Antibody mutations at the surface of a DUF2642 protein

The target is a DUF2642 domain-containing protein from Bacillaceae. Its binding site spans helix and strand surfaces and takes in both ends of the chain shown.

Target sequence: MNVKDFRRAAKRLLERQVVVDTTNQTYEGRLRAVEKDYITLCVMSCDHKYNEQIIIRIAEIVALSTL

Starting antibody Fv: VH: EVQLVQSGAEVKKPGASVKVSCKASGYTFTEQRIHWVRQAPGQGLEWIGGIAAFFGYAKYRRKFQGRVTMTADTSTSTVYMELSSLRSEDTAVYYCTRYDLVKPSSIPKYWGQGTLVTVSS VL: DVQVTQSPSSLSASVGDRVTITCRSSQSLYAGYGYNYLSWYLHKPGKAPQLLIYGISNRASGVPDRFSGSGSGTDFTLTISSLQPEDFATYYCLQRLGGPFTFGQGTKVEIK

Backbone model:
Amino acid sequence: MNVKDFRRAAKRLLERQVVVDTTNQTYEGRLRAVEKDYITLCVMSCDHKYNEQIIIRIAEIVALSTL
Amino acid sequence: EVQLVQSGAEVKKPGASVKVSCKASGYTFTEQRIHWVRQAPGQGLEWIGGIAAFFGYAKYRRKFQGRVTMTADTSTSTVYMELSSLRSEDTAVYYCTRYDLVKPSSIPKYWGQGTLVTVSS
Amino acid sequence: DVQVTQSPSSLSASVGDRVTITCRSSQSLYAGYGYNYLSWYLHKPGKAPQLLIYGISNRASGVPDRFSGSGSGTDFTLTISSLQPEDFATYYCLQRLGGPFTFGQGTKVEIK
């Protein structure tokens, strides 16, 4: 899948709970942003003091969907 | 209305393969995963694997790795599970299932009707 | 793969009894996936499984407060504080990591 098609599909999932499979691990969290070459994912409570975000390079993503 | 409709029952010999289909409707097929579960006679539910349909990306329980292949056809909103090198212990009802994503539950809620696969010598 | 083992496989109990069912996973799930994704289900023949507890200790909507869940790491417990006639069923724990999930083998709670 090319990056343009990936980003279009990913943007439909903005602010939803998603599962991100990468080459080395799987993440679950709320999709916060879809950028040119990475996404950001909130993996803890996004509304509280434990609002922790991670950055995942699009090049490392093998699948992105809801559960 | 979410619906998962599976192909019909199969009778197979040991060593053969079986391919079960699951046609999905009532939701955006490309945004969710489809999972496969089986229940052998007198046994509990056993997860086999799951597929992210848009990406064609599947993950399998280790015991099935090498014997199972899951695929998706987005044009027909159908997923397939193929299990090879069949043995008698593979006799089971095979289900496709999808999560209910309405919080607070994240459970398998929508189930196909099941497909009985019988492996007999 | 994560394996999930329930104990006991079955038990006999009377109405009013306190019942405890345990669930043990073969490994602890971390990195955001293991913390809140252990669930307990009630299953009766001919019915769909009913969610009781999600995220280790949270009661699902409409579930009586006699059901409680606890645990951490690899060891988890479902407790029914005072068994009622409608509680005779098979109970499953389910642990998931992202989308993949593993059921325990079930615990059948029978009338004594």

Antibody residues carry the prefix H: for the heavy chain or L: for the light chain, and target residues have no prefix. Numbering runs sequentially along each chain. All structures and binding effects are computed, and none is measured.

The site offers nonpolar side chains, including M1, F6, V19, V62, A63, L64 and L67, along with basic R12 and R16 and acidic D21 and E28. Each design is made from the best one so far, called the parent, and compared with it.

Design 1. H:A52R replaces a small CDR-H2 residue that only grazes A63 and S65. The predicted verdict on binding is that it worsens greatly. The variant has no reliable pose, so new contacts cannot be assigned. Arginine probably needs more room than is available so close to the target strand.

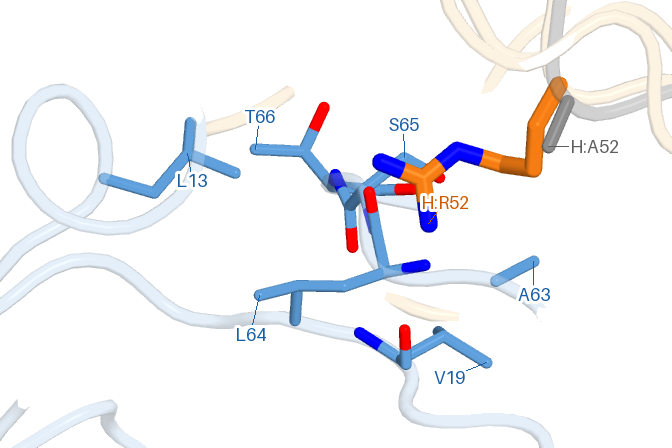
H:A52R overlaid on the parent's pose, with the old side chain gray, the new one orange, and target residues including A63, L64 and S65 blue. Here and below, any dashes link polar atoms that lie close in one sampled model; the text counts only contacts that most of the models share.

Design 2. H:Q32H changes a CDR-H1 glutamine that lightly brushes T66 and L67. The model suggests that the mutation leaves affinity higher than before, and this design becomes the parent. Histidine rests against both residues and hydrogen bonds to the L67 backbone. Among other shifts, H:S106 gains a hydrogen bond to E28 and H:E31 loses one to T66. A flat ring plausibly fits the end of the target chain better than a flexible amide.

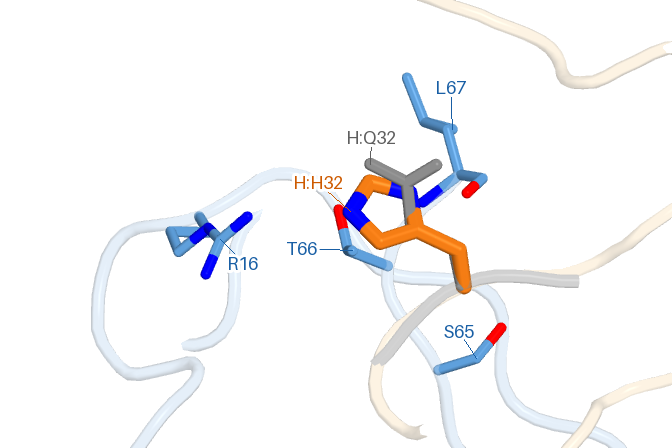
H:Q32H beside R16, S65, T66 and L67.

Design 3. H:F55N puts a short amide in place of a CDR-H2 ring that touches M1, F6, V62, A63 and L64. The variant is predicted to lose much of its affinity. The model cannot place it with confidence. Asparagine may be too short either to cover this nonpolar patch or to reach a compensating polar partner.

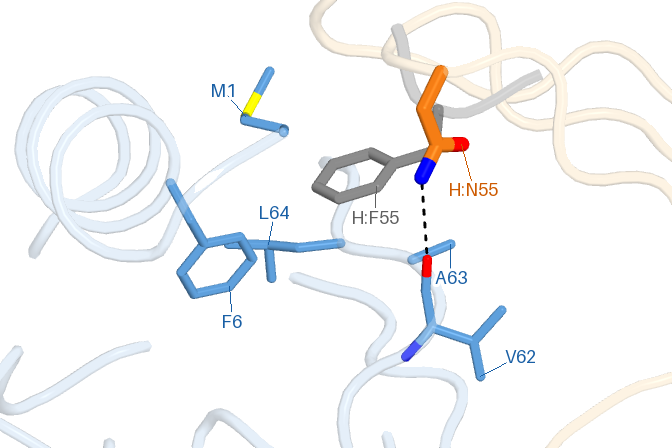
H:F55N with M1, F6, V62, A63 and L64.

Design 4. H:Y99R alters a CDR-H3 tyrosine that lies against L67. The computed verdict is weaker binding. Arginine still touches L67, while H:H32, H:R33 and H:L101 lose some packing and new hydrogen bonds form to T66. These mixed changes do not clearly explain the result, although tyrosine may be the better partner for a leucine side chain.

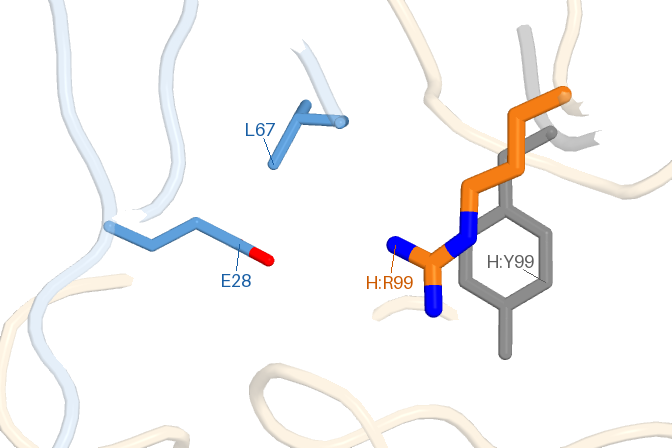
H:Y99R near E28 and L67.

Design 5. H:R33S and L:Y33F are made together. In the parent, H:R33 forms a salt bridge with D21, packs against V19 and S65, and hydrogen bonds to S65 and the V19 backbone, while its own backbone pairs with that of L67. L:Y33 touches M44 and S45. The model puts affinity far lower than before and finds no dependable pose. Losing the arginine's network seems a likelier cause than losing the tyrosine hydroxyl, but this design cannot separate them.

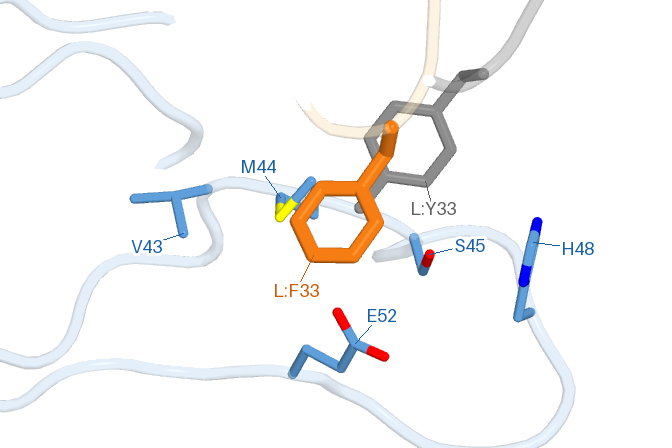
L:Y33F overlaid on the parent's pose near V43, M44 and S45.

Design 6. H:R33Y exchanges the same CDR-H1 arginine, with its links to V19, D21 and S65, for an aromatic residue. The variant is expected to lose affinity. Its placement on the target is uncertain. Tyrosine supplies bulk and a hydroxyl, but it lacks the positive charge that presumably suits D21.

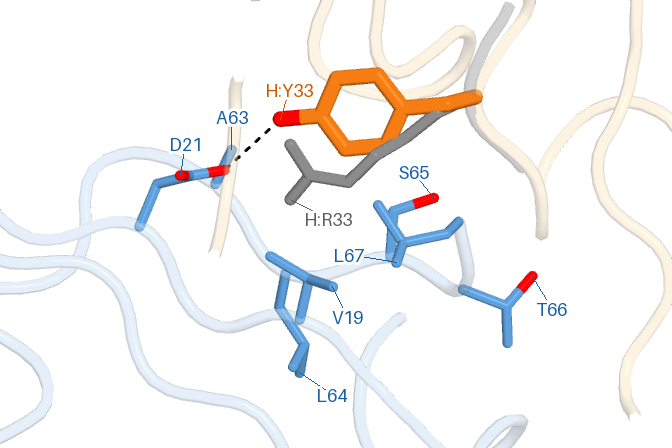
H:R33Y with V19, D21, S65 and L67.

Design 7. H:R33N substitutes a small neutral amide for the side chain that pairs with D21 and bonds to V19 and S65. The verdict from the model is much weaker binding. No trustworthy pose emerges. Asparagine can donate hydrogen bonds, but it probably cannot span the distance to these partners.

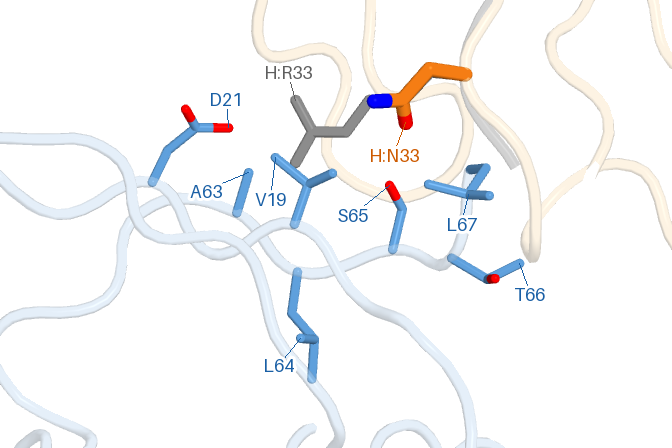
H:R33N overlaid on the parent's pose beside V19, D21 and S65.

Design 8. H:H32F is combined with L:R96Y. The histidine touches T66 and L67 and bonds to the L67 backbone, and the CDR-L3 arginine forms a salt bridge with E28. The model suggests that affinity stays about where it was, and the parent is retained. Phenylalanine keeps the packing without the hydrogen bond, and tyrosine makes no lasting target contact. Elsewhere, H:S105 gains a hydrogen bond to E28 and the packing around L67 rearranges. Both mutations may be tolerated, or their effects may cancel.

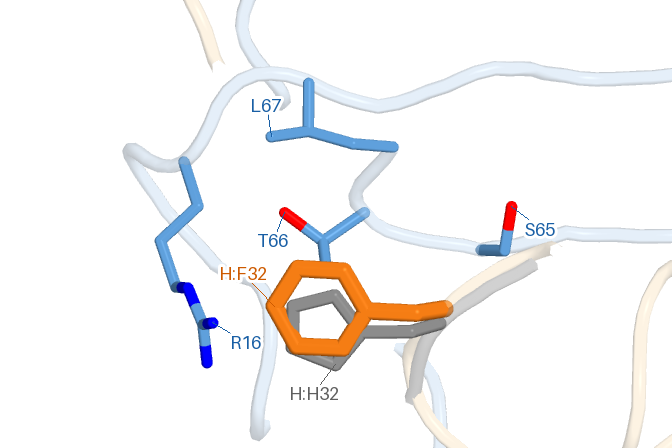
H:H32F beside R16, S65, T66 and L67.

Design 9. H:F55Q replaces the ring that covers M1, F6, V62, A63 and L64 with glutamine. The variant is predicted to keep roughly the same affinity, and the parent stands. Glutamine retains contact with M1 and A63 and adds a hydrogen bond to the L64 backbone. It is one methylene longer than the asparagine of design 3, and that reach may let a polar bond make up for lost packing.

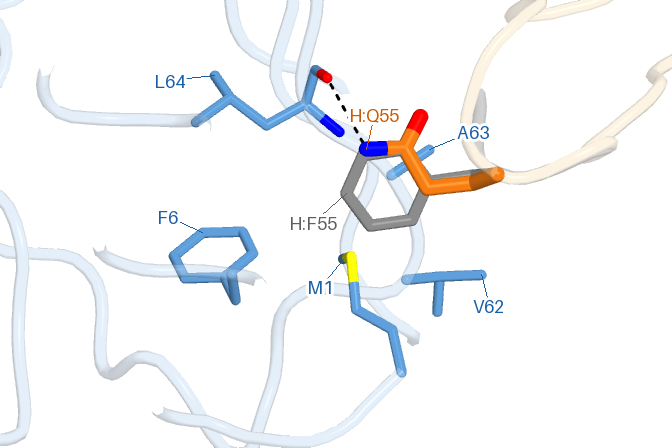
H:F55Q with M1, F6, V62, A63 and L64.

Design 10. H:R33G removes the entire side chain that engages V19, D21 and S65. Binding is judged by the model to worsen sharply. The complex has no well-defined arrangement. Glycine offers nothing to replace those side-chain contacts and may also loosen the loop.

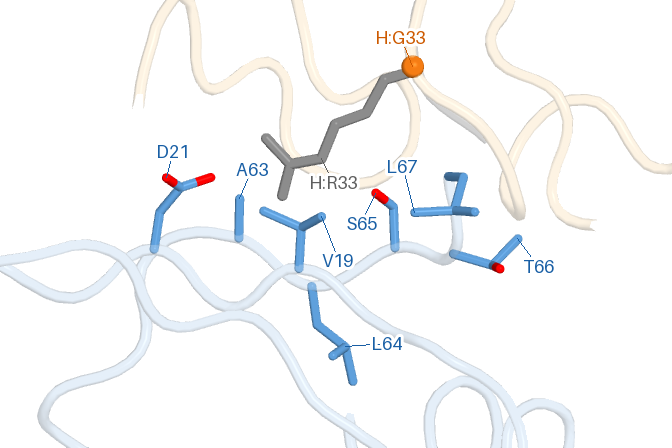
H:R33G overlaid on the parent's pose near V19, D21 and S65.

Design 11. H:R33K puts another basic residue at the position that meets D21, S65 and the V19 backbone. The model suggests that affinity falls far below the parent's. It gives no secure pose for the lysine variant. Positive charge alone appears insufficient, probably because arginine's flat guanidinium group can bond in several directions across a wider span than lysine's single amine.

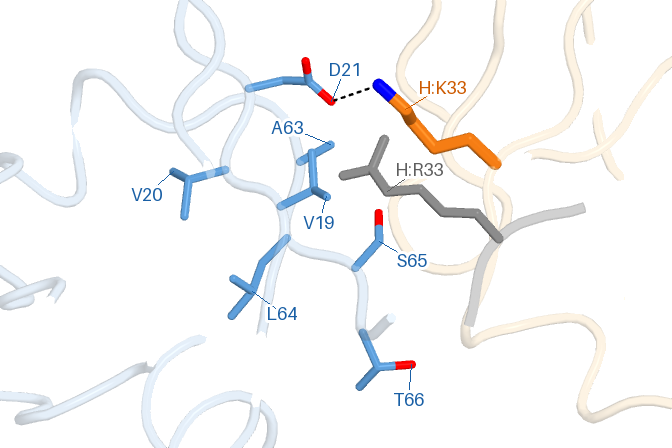
H:R33K with V19, V20, D21 and S65.

Design 12. H:F54L and H:V102S change a CDR-H2 ring that touches M1 and a CDR-H3 valine with no persistent target contact. The variant gains predicted affinity and becomes the parent, carrying both mutations. Leucine still touches M1, and serine finds no regular partner. H:E31, H:H32 and H:R33 gain hydrogen bonds to T66, while some contacts with Q17, E28 and S65 disappear. CDR-H1 may be seated better, but the mutated residues' own contacts do not explain the gain, and neither mutation can be credited alone.

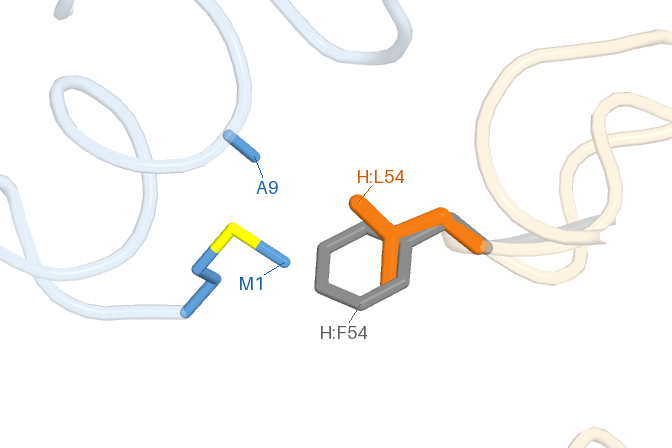
H:F54L beside M1 and A9.

Design 13. L:R96E reverses the charge of a residue that pairs with E28 and, in this parent, leans on L67. The predicted verdict is that binding worsens. Glutamate holds no stable contact, H:R33 loses hydrogen bonds to the V19 and T66 backbones, and H:H32 loses its packing against T66. Design 8 gives up the same salt bridge with little net change, albeit alongside another mutation, so repulsion from E28 may be the added cost here.

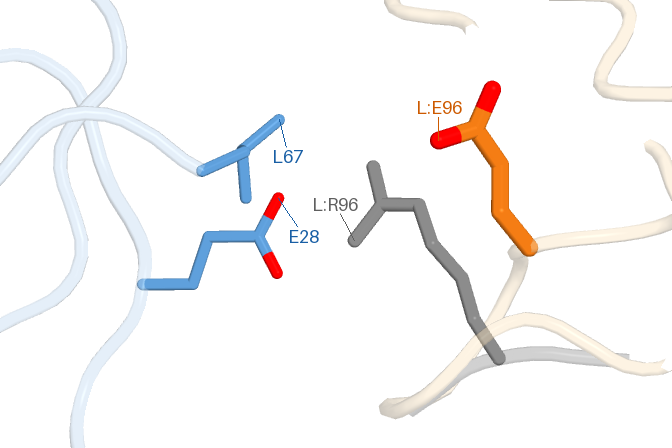
L:R96E near E28 and L67.

Design 14. H:Y57K replaces a CDR-H2 tyrosine that lies across D21, V62 and A63. The model suggests that this leaves affinity much lower than before. No convincing pose is found. Although lysine could in principle pair with D21, a slender charged chain is probably a poor substitute for a broad ring over V62 and A63.

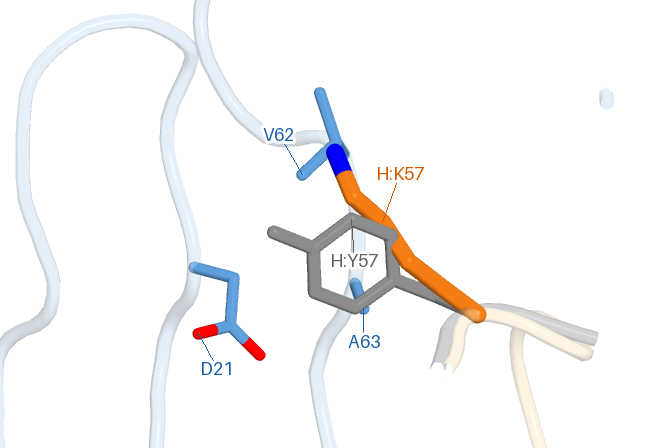
H:Y57K overlaid on the parent's pose beside D21, V62 and A63.

Design 15. H:L101E introduces an acid at a CDR-H3 position where leucine touches T66. The variant is predicted to gain a great deal of affinity and becomes the parent. Glutamate keeps the T66 contact and adds a salt bridge with R16, although H:R33 loses its bond to the T66 backbone. The likely advantage is that glutamate's methylenes preserve packing while its carboxylate reaches a positive charge that leucine cannot use.

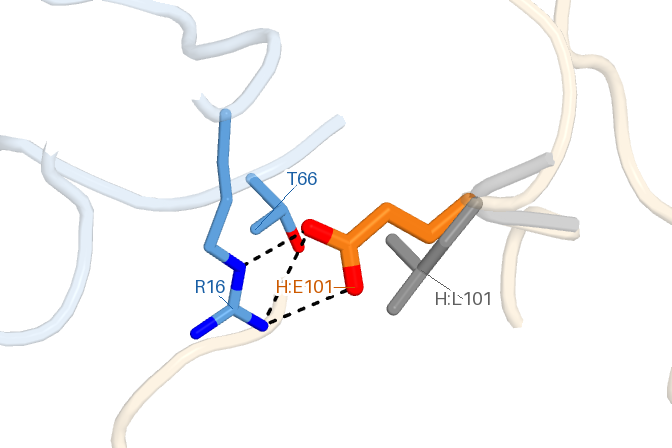
H:L101E with R16 and T66.

Design 16. H:E31H changes a CDR-H1 glutamate that forms salt bridges with R12 and R16, touches L13, and bonds to T66 through its backbone. The computed verdict is a large loss of binding. Histidine keeps the backbone bonds and the L13 contact, rests against R12 and hydrogen bonds to R16, but both salt bridges are gone. With so much else preserved, the missing negative charge is the probable cause.

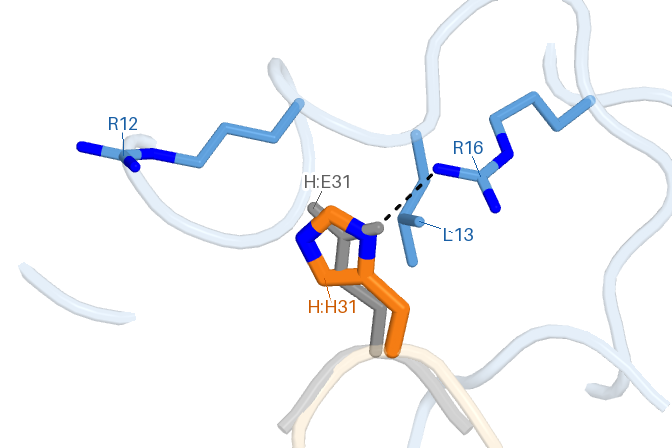
H:E31H beside R12, L13 and R16.

The best of the series is design 15, which carries H:Q32H, H:F54L, H:V102S and H:L101E. Its predicted binding is far better than that of the starting antibody, and its interface is modelled with confidence.

Its sequence is: VH: EVQLVQSGAEVKKPGASVKVSCKASGYTFTEHRIHWVRQAPGQGLEWIGGIAALFGYAKYRRKFQGRVTMTADTSTSTVYMELSSLRSEDTAVYYCTRYDESKPSSIPKYWGQGTLVTVSS VL: DVQVTQSPSSLSASVGDRVTITCRSSQSLYAGYGYNYLSWYLHKPGKAPQLLIYGISNRASGVPDRFSGSGSGTDFTLTISSLQPEDFATYYCLQRLGGPFTFGQGTKVEIK

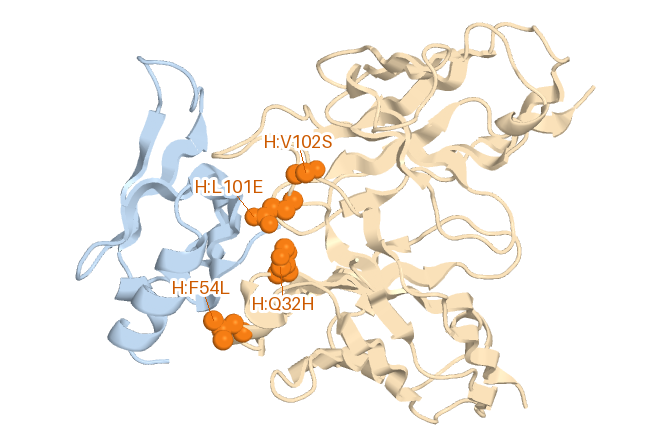
The whole final complex, with the target pale blue, the antibody pale orange, and side chains that differ from the start as orange spheres.

The predictions favor a binder that matches the target's charges locally. Glutamates at H:31 and H:101 suit the basic patch, the first pairing with R12 and R16 and the second with R16. Arginine at H:33 ties together D21, V19 and S65, and no replacement tried matches it, even lysine. H:K59 also pairs with D21, though its contribution is untested, and L:R96 complements E28.

Around these charges, the predictions favor side chains with enough surface and reach: a ring such as histidine at H:32 beside T66, tyrosine at H:57 over V62 and A63, and tyrosine at H:99 against L67. H:55 accepts phenylalanine or glutamine, while leucine at H:54 and serine at H:102 are supported only as a pair. The model disfavors arginine in place of the small H:A52, asparagine at H:55, basic replacements for H:Y57 and H:Y99, an acid facing E28, and loss of the negative charge at H:31.